# Fitting a minibinder to 4-hydroxybenzoyl-CoA thioesterase

A tyrosine sits on a helix of 4-hydroxybenzoyl-CoA thioesterase from Sphingobacterium, near an exposed strand edge. This site was the target for a 94-residue minibinder. All structures and binding effects here were computed, not measured.

Target sequence: MNMAQIFKKQQKVKFQHCDAAGIVFYPRFLEMLNELVEDWFEEELGFPFKELHHGEGVPTADLKVAFSSPARMGDTFEKSMYVSKLGDSSLTYQFKFAFQDRIILRGECVLVHVILSDEKLKAMPWAHQVRMNIERFHHPDGIKDEI

Starting binder: MRAVIERTVRLGDGEFELRLVIEQDDPDALPDLRVHLKRAGAPDVPFSEDNPGEQSIHVDPEGQPPGPLSDAELRAFLARSARWFRDNLDLFLR

Structure prediction before any mutation:
């Protein structure tokens, strides 16, 4: 079952992303990652963030990022992701930002699907259609030479 | 020999606690940043589908800060990082 899709978007580094030396200040990459995920939910899952119900969300539980090389103003790189682990109410995705063979960063993130009750977040299973769409990107054995 | 510089701040009008720590396990190693964001007063229990009500988020930006920095530069880096998390807290909470 190695037919899982990889979701990909292009990213341009602009003035607003950079410090005075023209190098991306690291949390701007976290903004770019969130944009990749939001696009994925809308374009592939049929679950755009604007359609989350009151109190519903997909907050981040854990984020690991390994930074390998800088990105500079004017660079264009590819953002890519796939799902490595799919739970009833959660998923783990792997991601990479790269320009050709040069890796800028890679890592993994855990999202939990939740609904807010009066006082606490509770885990909420993925809707059936959403889960089926996530499965298209789920690689249960991982990708060894990766995205 | 371990070196630690840390900063703890309250965010979201006091609802969240952000803790940023720079550690260096070996004087020859580059320092590493660790970031922990949790609801104030909550136990240090990882957020998960088994424990969603305690919303504790770990962000591990390995390889940051990007090079050897003086103590003053490290503290400025932490302040700038804390300001970004203050302004962008919602990216992790939606």
């Amino acid at each position: 079952m190695n037919m899982a899709q990889i979701f990909k978007k292009q990213q341009k580094v602009k003035f607003q992303h950079c410090d005075a030396a023209g190098i991306v200040f690291y949390p701007r990459f976290l903004e770019m990652l969130n944009e990749l995920v939001e696009d994925w939910f809308e374009e592939e899952l049929g679950f755009p963030f604007k359609e989350l119900h009151h109190g519903e969300g997909v907050p981040t539980a854990d984020l690991k990022v390994a930074f390998s090389s800088p990105a500079r103003m004017g660079d264009t790189f590819e953002k890519s992701m796939y799902v490595s682990k799919l739970g009833d109410s959660s998923l783990t995705y792997q991601f990479k930002f790269a320009f050709q063979d040069r890796i800028i960063l890679r890592g993994e993130c855990v999202l939990v699907h939740v609904i807010l009750s009066d006082e606490k977040l509770k885990a909420m299973p993925w809707a059936h259609q959403v889960r089926m769409n996530i499965e298209r990107f789920h690689h249960p054995d991982g990708i060894k030479d990766e995205i | 020999m371990r070196a630690v510089i840390e900063r703890t701040v309250r965010l979201g009008d006091g609802e969240f606690e952000l803790r940023l720590v720079i550690e260096q396990d070996d004087p020859d190693a580059l320092p590493d940043l660790r970031v922990h964001l949790k609801r104030a007063g909550a136990p240090d229990v990882p957020f998960s589908e088994d424990n969603p009500g305690e919303q504790s988020i770990h962000v591990d930006p390995e390889g940051q800060p990007p090079g050897p920095l003086s103590d003053a530069e490290l503290r400025a880096f932490l302040a700038r990082s804390a300001r970004w998390f203050r302004d962008n807290l919602d990216l992790f909470l939606r």

Each round mutated the baseline, the best binder so far. Mutated residues are always the binder's, and their contact partners the target's.

## Round 1: positions 49, 62 and 91

Glutamate 49 to leucine, glutamate 62 to tryptophan and leucine 91 to valine came first. Glu49 had hydrogen-bonded to target Ser89 and Ser90, Glu62 had paired backbones with Val65 and Phe67, and Leu91 had rested on Glu31 and Asn34.

The variant was predicted to bind worse. In a different pose, Leu49 and Trp62 made no steady contact, while Val91's backbone bonded to Asn34. Losing polar anchors probably contributed.

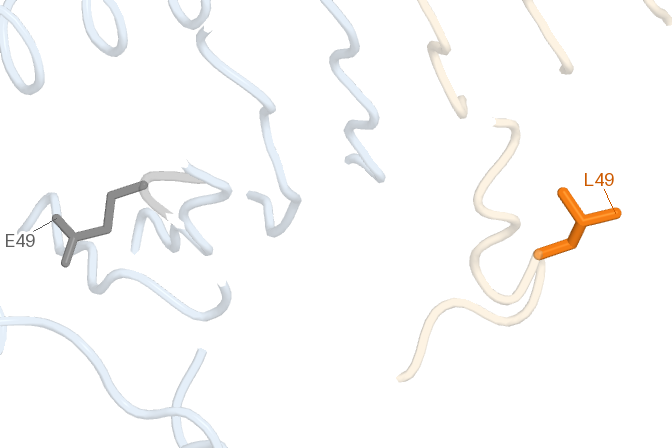
Glutamate 49 to leucine, old binder overlaid on the new pose, with the old side chain gray, the new orange and no target residues (otherwise blue) near enough to draw. In every panel, a dashed line is a polar contact in that particular model; the text follows the consensus of the predictions, so the two can differ.

## Round 2: position 65

Proline 65 to leucine changed a loop residue with no steady target contact. It scored below the baseline. Leu65 found no partner either, yet the pose changed, perhaps because proline had shaped the loop.

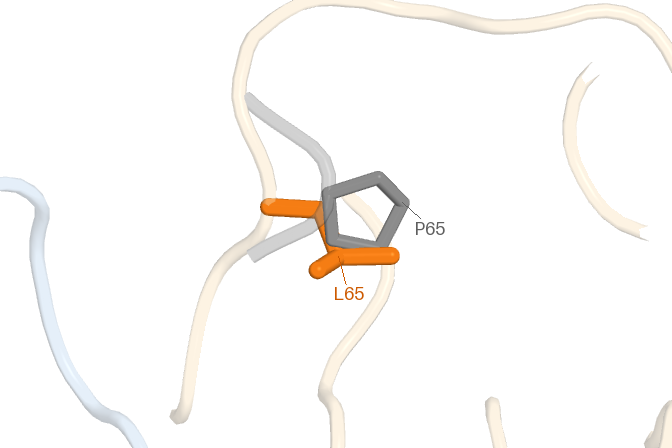
Proline 65 to leucine, overlaid on the new pose, with no target residue nearby.

## Round 3: position 52

Proline 52 to tyrosine replaced a loop residue lying against target Lys122 and Ala123. The mutation was predicted to be deleterious. The pose shifted and Tyr52 landed on Ala66, apparently at the expense of Pro61's contact with target Tyr26 and Arg94's hydrogen bond to Asn34.

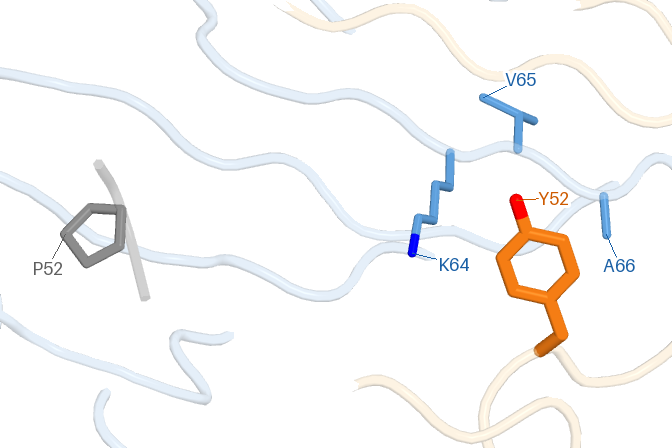
Proline 52 to tyrosine, overlaid on the new pose, beside target Lys64, Val65 and Ala66.

## Round 4: positions 33, 54 and 57

This round combined leucine 33 to valine, glutamate 54 to aspartate and isoleucine 57 to valine. Leu33 had touched target Tyr26, Ile57 had touched Thr60, and Glu54 had no steady partner.

Predicted binding worsened. Val33 only grazed Tyr26, Asp54 brushed Ala61, and Val57 moved onto Leu63. Binder Ser56 gained a backbone bond to Ala61, but Glu62 lost its bond to Val65, suggesting disturbed strand pairing.

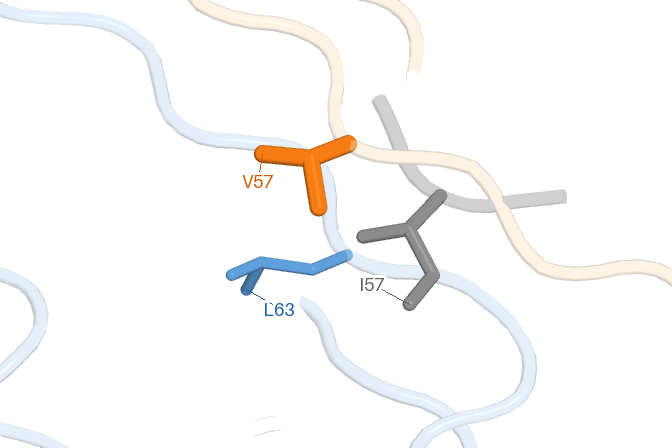
Isoleucine 57 to valine, beside target Leu63.

## Round 5: positions 58, 60 and 61

Histidine 58 to phenylalanine, aspartate 60 to arginine and proline 61 to isoleucine all fell on one strand. His58 had paired backbones with target Leu63, Asp60 with Leu63 and Val65, and Pro61 had leaned on Tyr26 and Phe67.

The trio scored above the baseline and replaced it. Those contacts survived, and Phe58 added a backbone bond to Ala61. Isoleucine suits strands better than proline, and arginine removed a negative charge near target Asp62, but no mutation was tested alone.

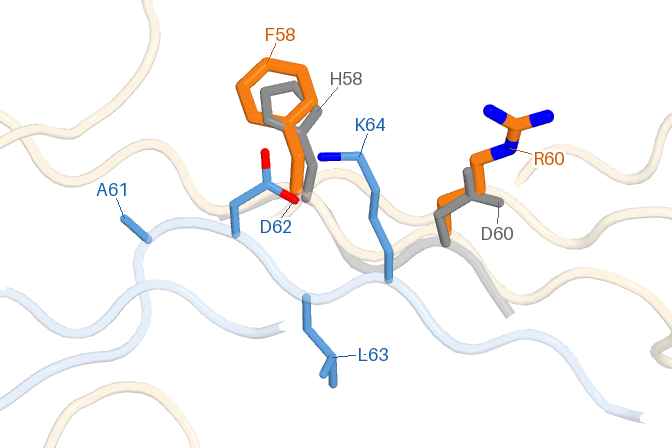
Histidine 58 to phenylalanine and aspartate 60 to arginine, along target Ala61, Asp62, Leu63 and Lys64.

## Round 6: position 52

Proline 52 to tyrosine was tried on the new baseline, where Pro52 touched target Leu121, Lys122 and Ala123.

It was predicted to bind better and was carried forward. Tyr52 spread over hydrophobic Pro59, Ala61, Val112, Val114 and Leu121, and binder Phe47 gained Ser90 and Val110 while leaving Pro59. Unlike in round 3, the revised strand may have held the pose, letting the ring settle into this patch.

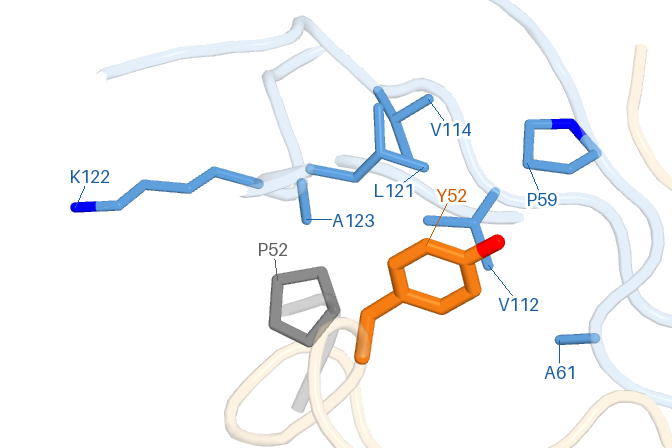
Proline 52 to tyrosine, among target Pro59, Ala61, Val112, Val114 and Leu121.

## Round 7: positions 63, 65 and 69

Next came glycine 63 to leucine, proline 65 to leucine and leucine 69 to methionine. Only Gly63 had reached the target, brushing Phe67.

The set was predicted to be neutral and was not kept. Leu63 covered Tyr26 and Phe67, while Leu65 and Met69 stayed clear. Binder Arg94 gained a salt bridge to Glu38, but Phe85 left Leu30, so gains and losses may have cancelled.

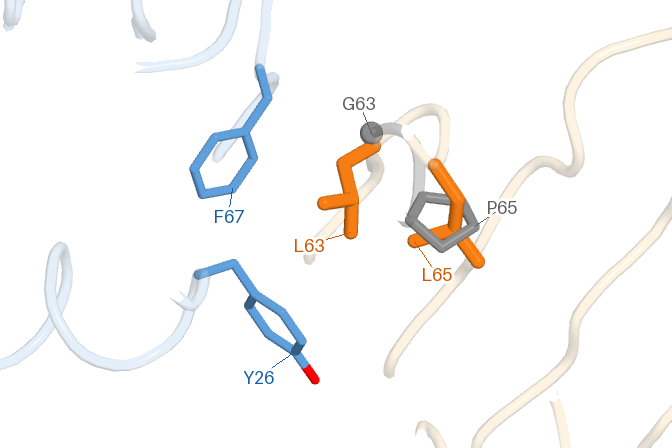
Glycine 63 to leucine and proline 65 to leucine, with target Tyr26 and Phe67.

## Round 8: position 79

Alanine 79 to glutamate altered a helix position without steady target contact. It scored below the baseline. Glu79 also lacked a partner, but binder Phe85 and Phe92 lost target Leu30 and Leu63 respectively, hinting at an indirect effect through the helix.

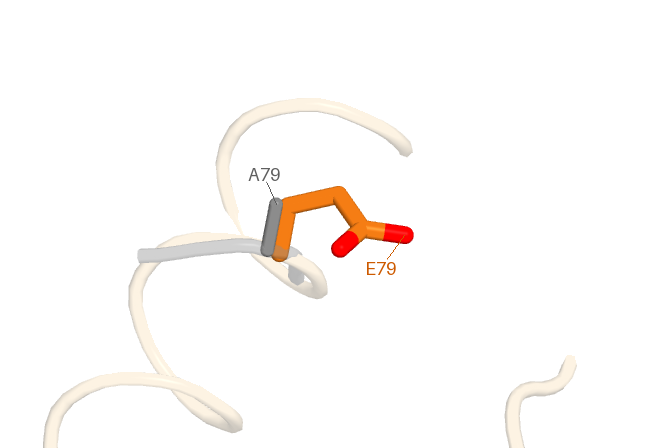
Alanine 79 to glutamate, with no target residue nearby.

## Round 9: positions 65, 74 and 81

Proline 65 to leucine joined leucine 74 to arginine and serine 81 to alanine. Only Ser81 had a steady partner, sitting against target Tyr26 and hydrogen-bonding to it.

The combination was predicted to bind worse. Leu65 reached Tyr26, Arg74 remained unengaged, and Ala81 merely skimmed Phe25. The missing hydrogen bond was a plausible cause.

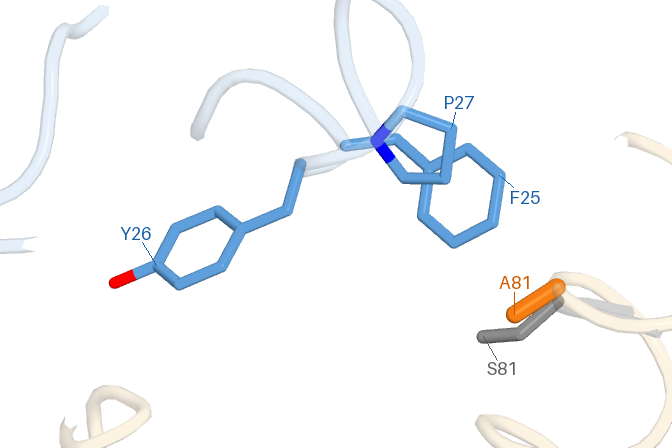
Serine 81 to alanine, near target Phe25, Tyr26 and Pro27.

## Round 10: position 81

Serine 81 to alanine, now alone, removed the hydroxyl that bonded to target Tyr26. It scored far below the baseline. Ala81 still touched the ring, suggesting that packing could not replace the hydrogen bond. Binder Val35 also lost Tyr26, and Phe92 lost Leu63.

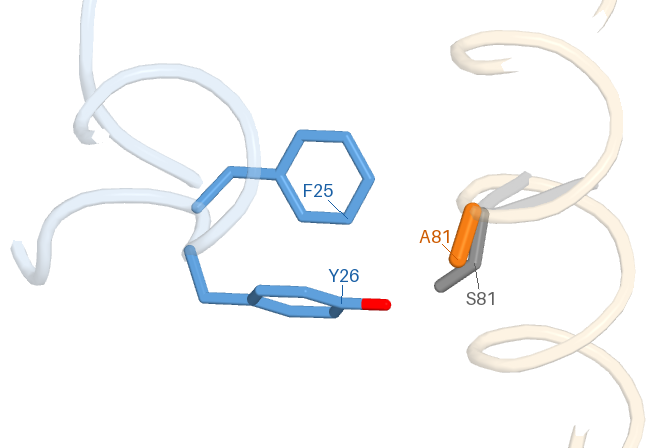
Serine 81 to alanine, beside target Phe25 and Tyr26.

## Round 11: position 30

Leucine 30 to proline changed a binder loop residue with no lasting target contact. Predicted binding was about the same, and the baseline stood. Pro30 stayed off the interface too, which probably explains the tolerance.

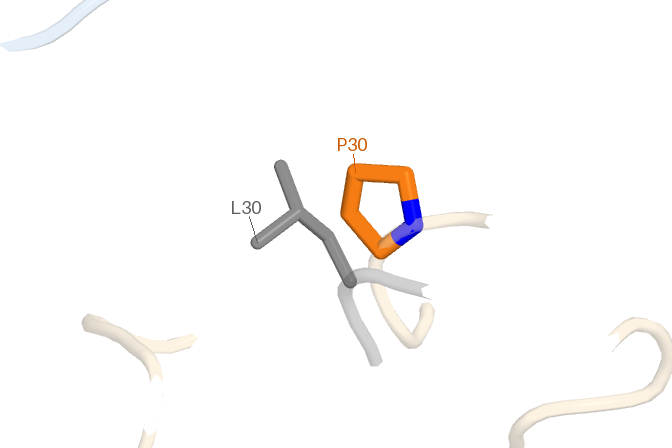
Leucine 30 to proline, with no target residue nearby.

## Round 12: positions 33, 56 and 60

Leucine 33 to arginine came with serine 56 to asparagine and arginine 60 to alanine. Leu33 had touched target Tyr26, Ser56 had grazed Ala61, and Arg60 had lain against Lys64 while pairing with Leu63 and Val65.

The variant was predicted to bind far worse. Arg33 and Asn56 kept their partners, and Ala60 kept the backbone bonds but lost Lys64. Binder Val35 left Tyr26. Burying a charge beside that ring may have been costly, though the mutations were not separated.

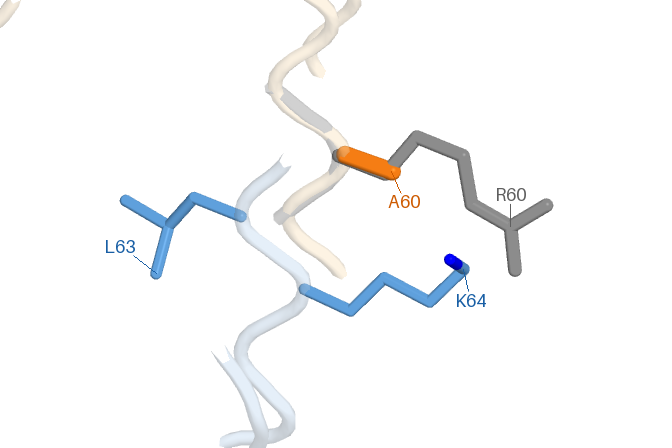
Arginine 60 to alanine, beside target Leu63 and Lys64.

## Round 13: position 49

Glutamate 49 to tryptophan replaced a residue that hydrogen-bonded to the backbone of target Asp88, Ser89 and Ser90, and to Ser90's side chain.

It was predicted to be strongly deleterious. Trp49 found no steady contact, the pose shifted, and binder Tyr52 lost Pro59. That loop likely needed the hydrogen-bond acceptors of a carboxylate, despite Asp88's nearby negative charge.

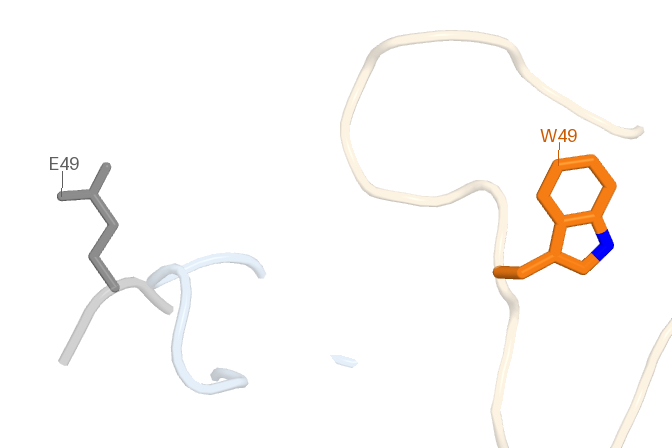
Glutamate 49 to tryptophan, overlaid on the new pose, with no target residue nearby.

## Round 14: positions 52, 60 and 61

Tyrosine 52 to proline accompanied arginine 60 to glutamate and isoleucine 61 to valine. Tyr52 had covered the hydrophobic patch, Arg60 had paired with the target strand, and Ile61 had touched Tyr26, Leu30, Val65 and Phe67.

Together they scored below the baseline. Glu60 preserved Arg60's contacts, but Pro52 reached only Val114, Lys122 and Ala123, and Val61 only Tyr26 and Phe67. Thinner hydrophobic packing was a likely cause.

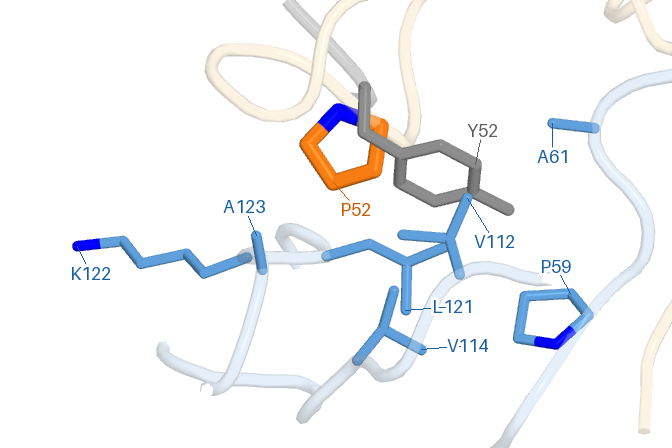
Tyrosine 52 to proline, with target Pro59, Val112, Val114, Lys122 and Ala123.

## Round 15: positions 49, 52 and 94

This round made glutamate 49 to arginine, tyrosine 52 to isoleucine and arginine 94 to lysine. Glu49 had gripped the target's serine loop, Tyr52 had occupied the patch, and Arg94 had paired backbones with Val58.

The result was predicted to bind worse. Arg49 disengaged, and Ile52 touched only Val112 and Ala123. Lys94 kept Val58 and added target Asn34 and Phe49, seemingly too little compensation.

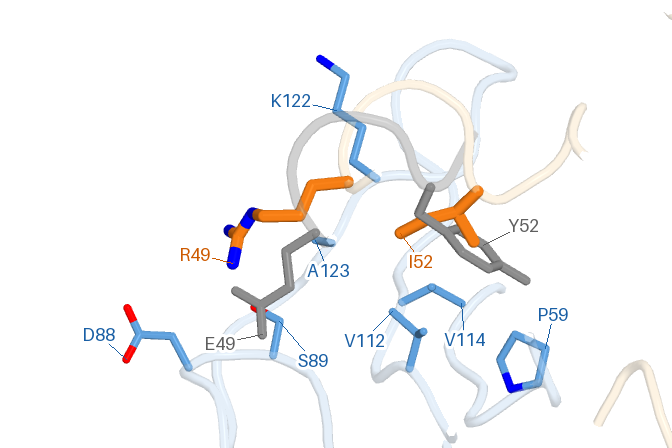
Tyrosine 52 to isoleucine and glutamate 49 to arginine, with target Asp88, Ser89, Val112 and Ala123.

## Round 16: position 81

Serine 81 to proline replaced the helix residue hydrogen-bonded to target Tyr26. It scored far below the baseline, and no reliable pose emerged. Proline lacks the hydroxyl and probably also distorted the helix.

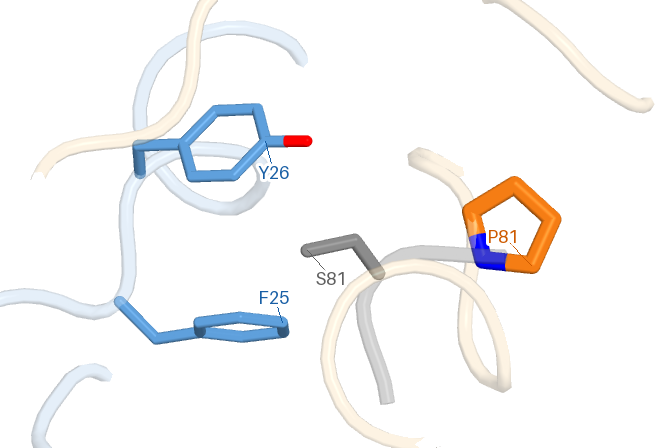
Serine 81 to proline, overlaid on the earlier pose, beside target Phe25 and Tyr26.

## What this target wants

The best design came from round 6 and carried Tyr52, Phe58, Arg60 and Ile61. It was predicted to bind far better than the start, with a confidently modelled interface.

Final binder: MRAVIERTVRLGDGEFELRLVIEQDDPDALPDLRVHLKRAGAPDVPFSEDNYGEQSIFVRIEGQPPGPLSDAELRAFLARSARWFRDNLDLFLR

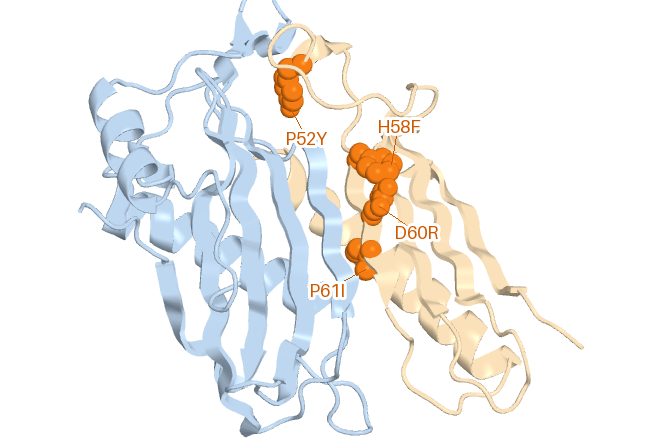
The final complex, target pale blue and binder pale orange, with side chains changed from the start as orange spheres.

The predictions favor a binder strand at positions 58 to 62 paired with the target's edge from Leu63 to Phe67, with isoleucine at 61 reaching Tyr26 and Leu30. With that strand in place, they favor a large aromatic at 52 over the Val112 and Val114 patch. Around target Tyr26, the best model placed hydrophobic side chains at 33, 35, 77 and 85.

The predictions also favor two polar anchors: a small hydroxyl at 81 for target Tyr26 and a carboxylate at 49 for the Asp88 to Ser90 loop. They argue against replacing either, shrinking Tyr52, or assuming that positions without target contacts, such as 65 and 79, are free to change.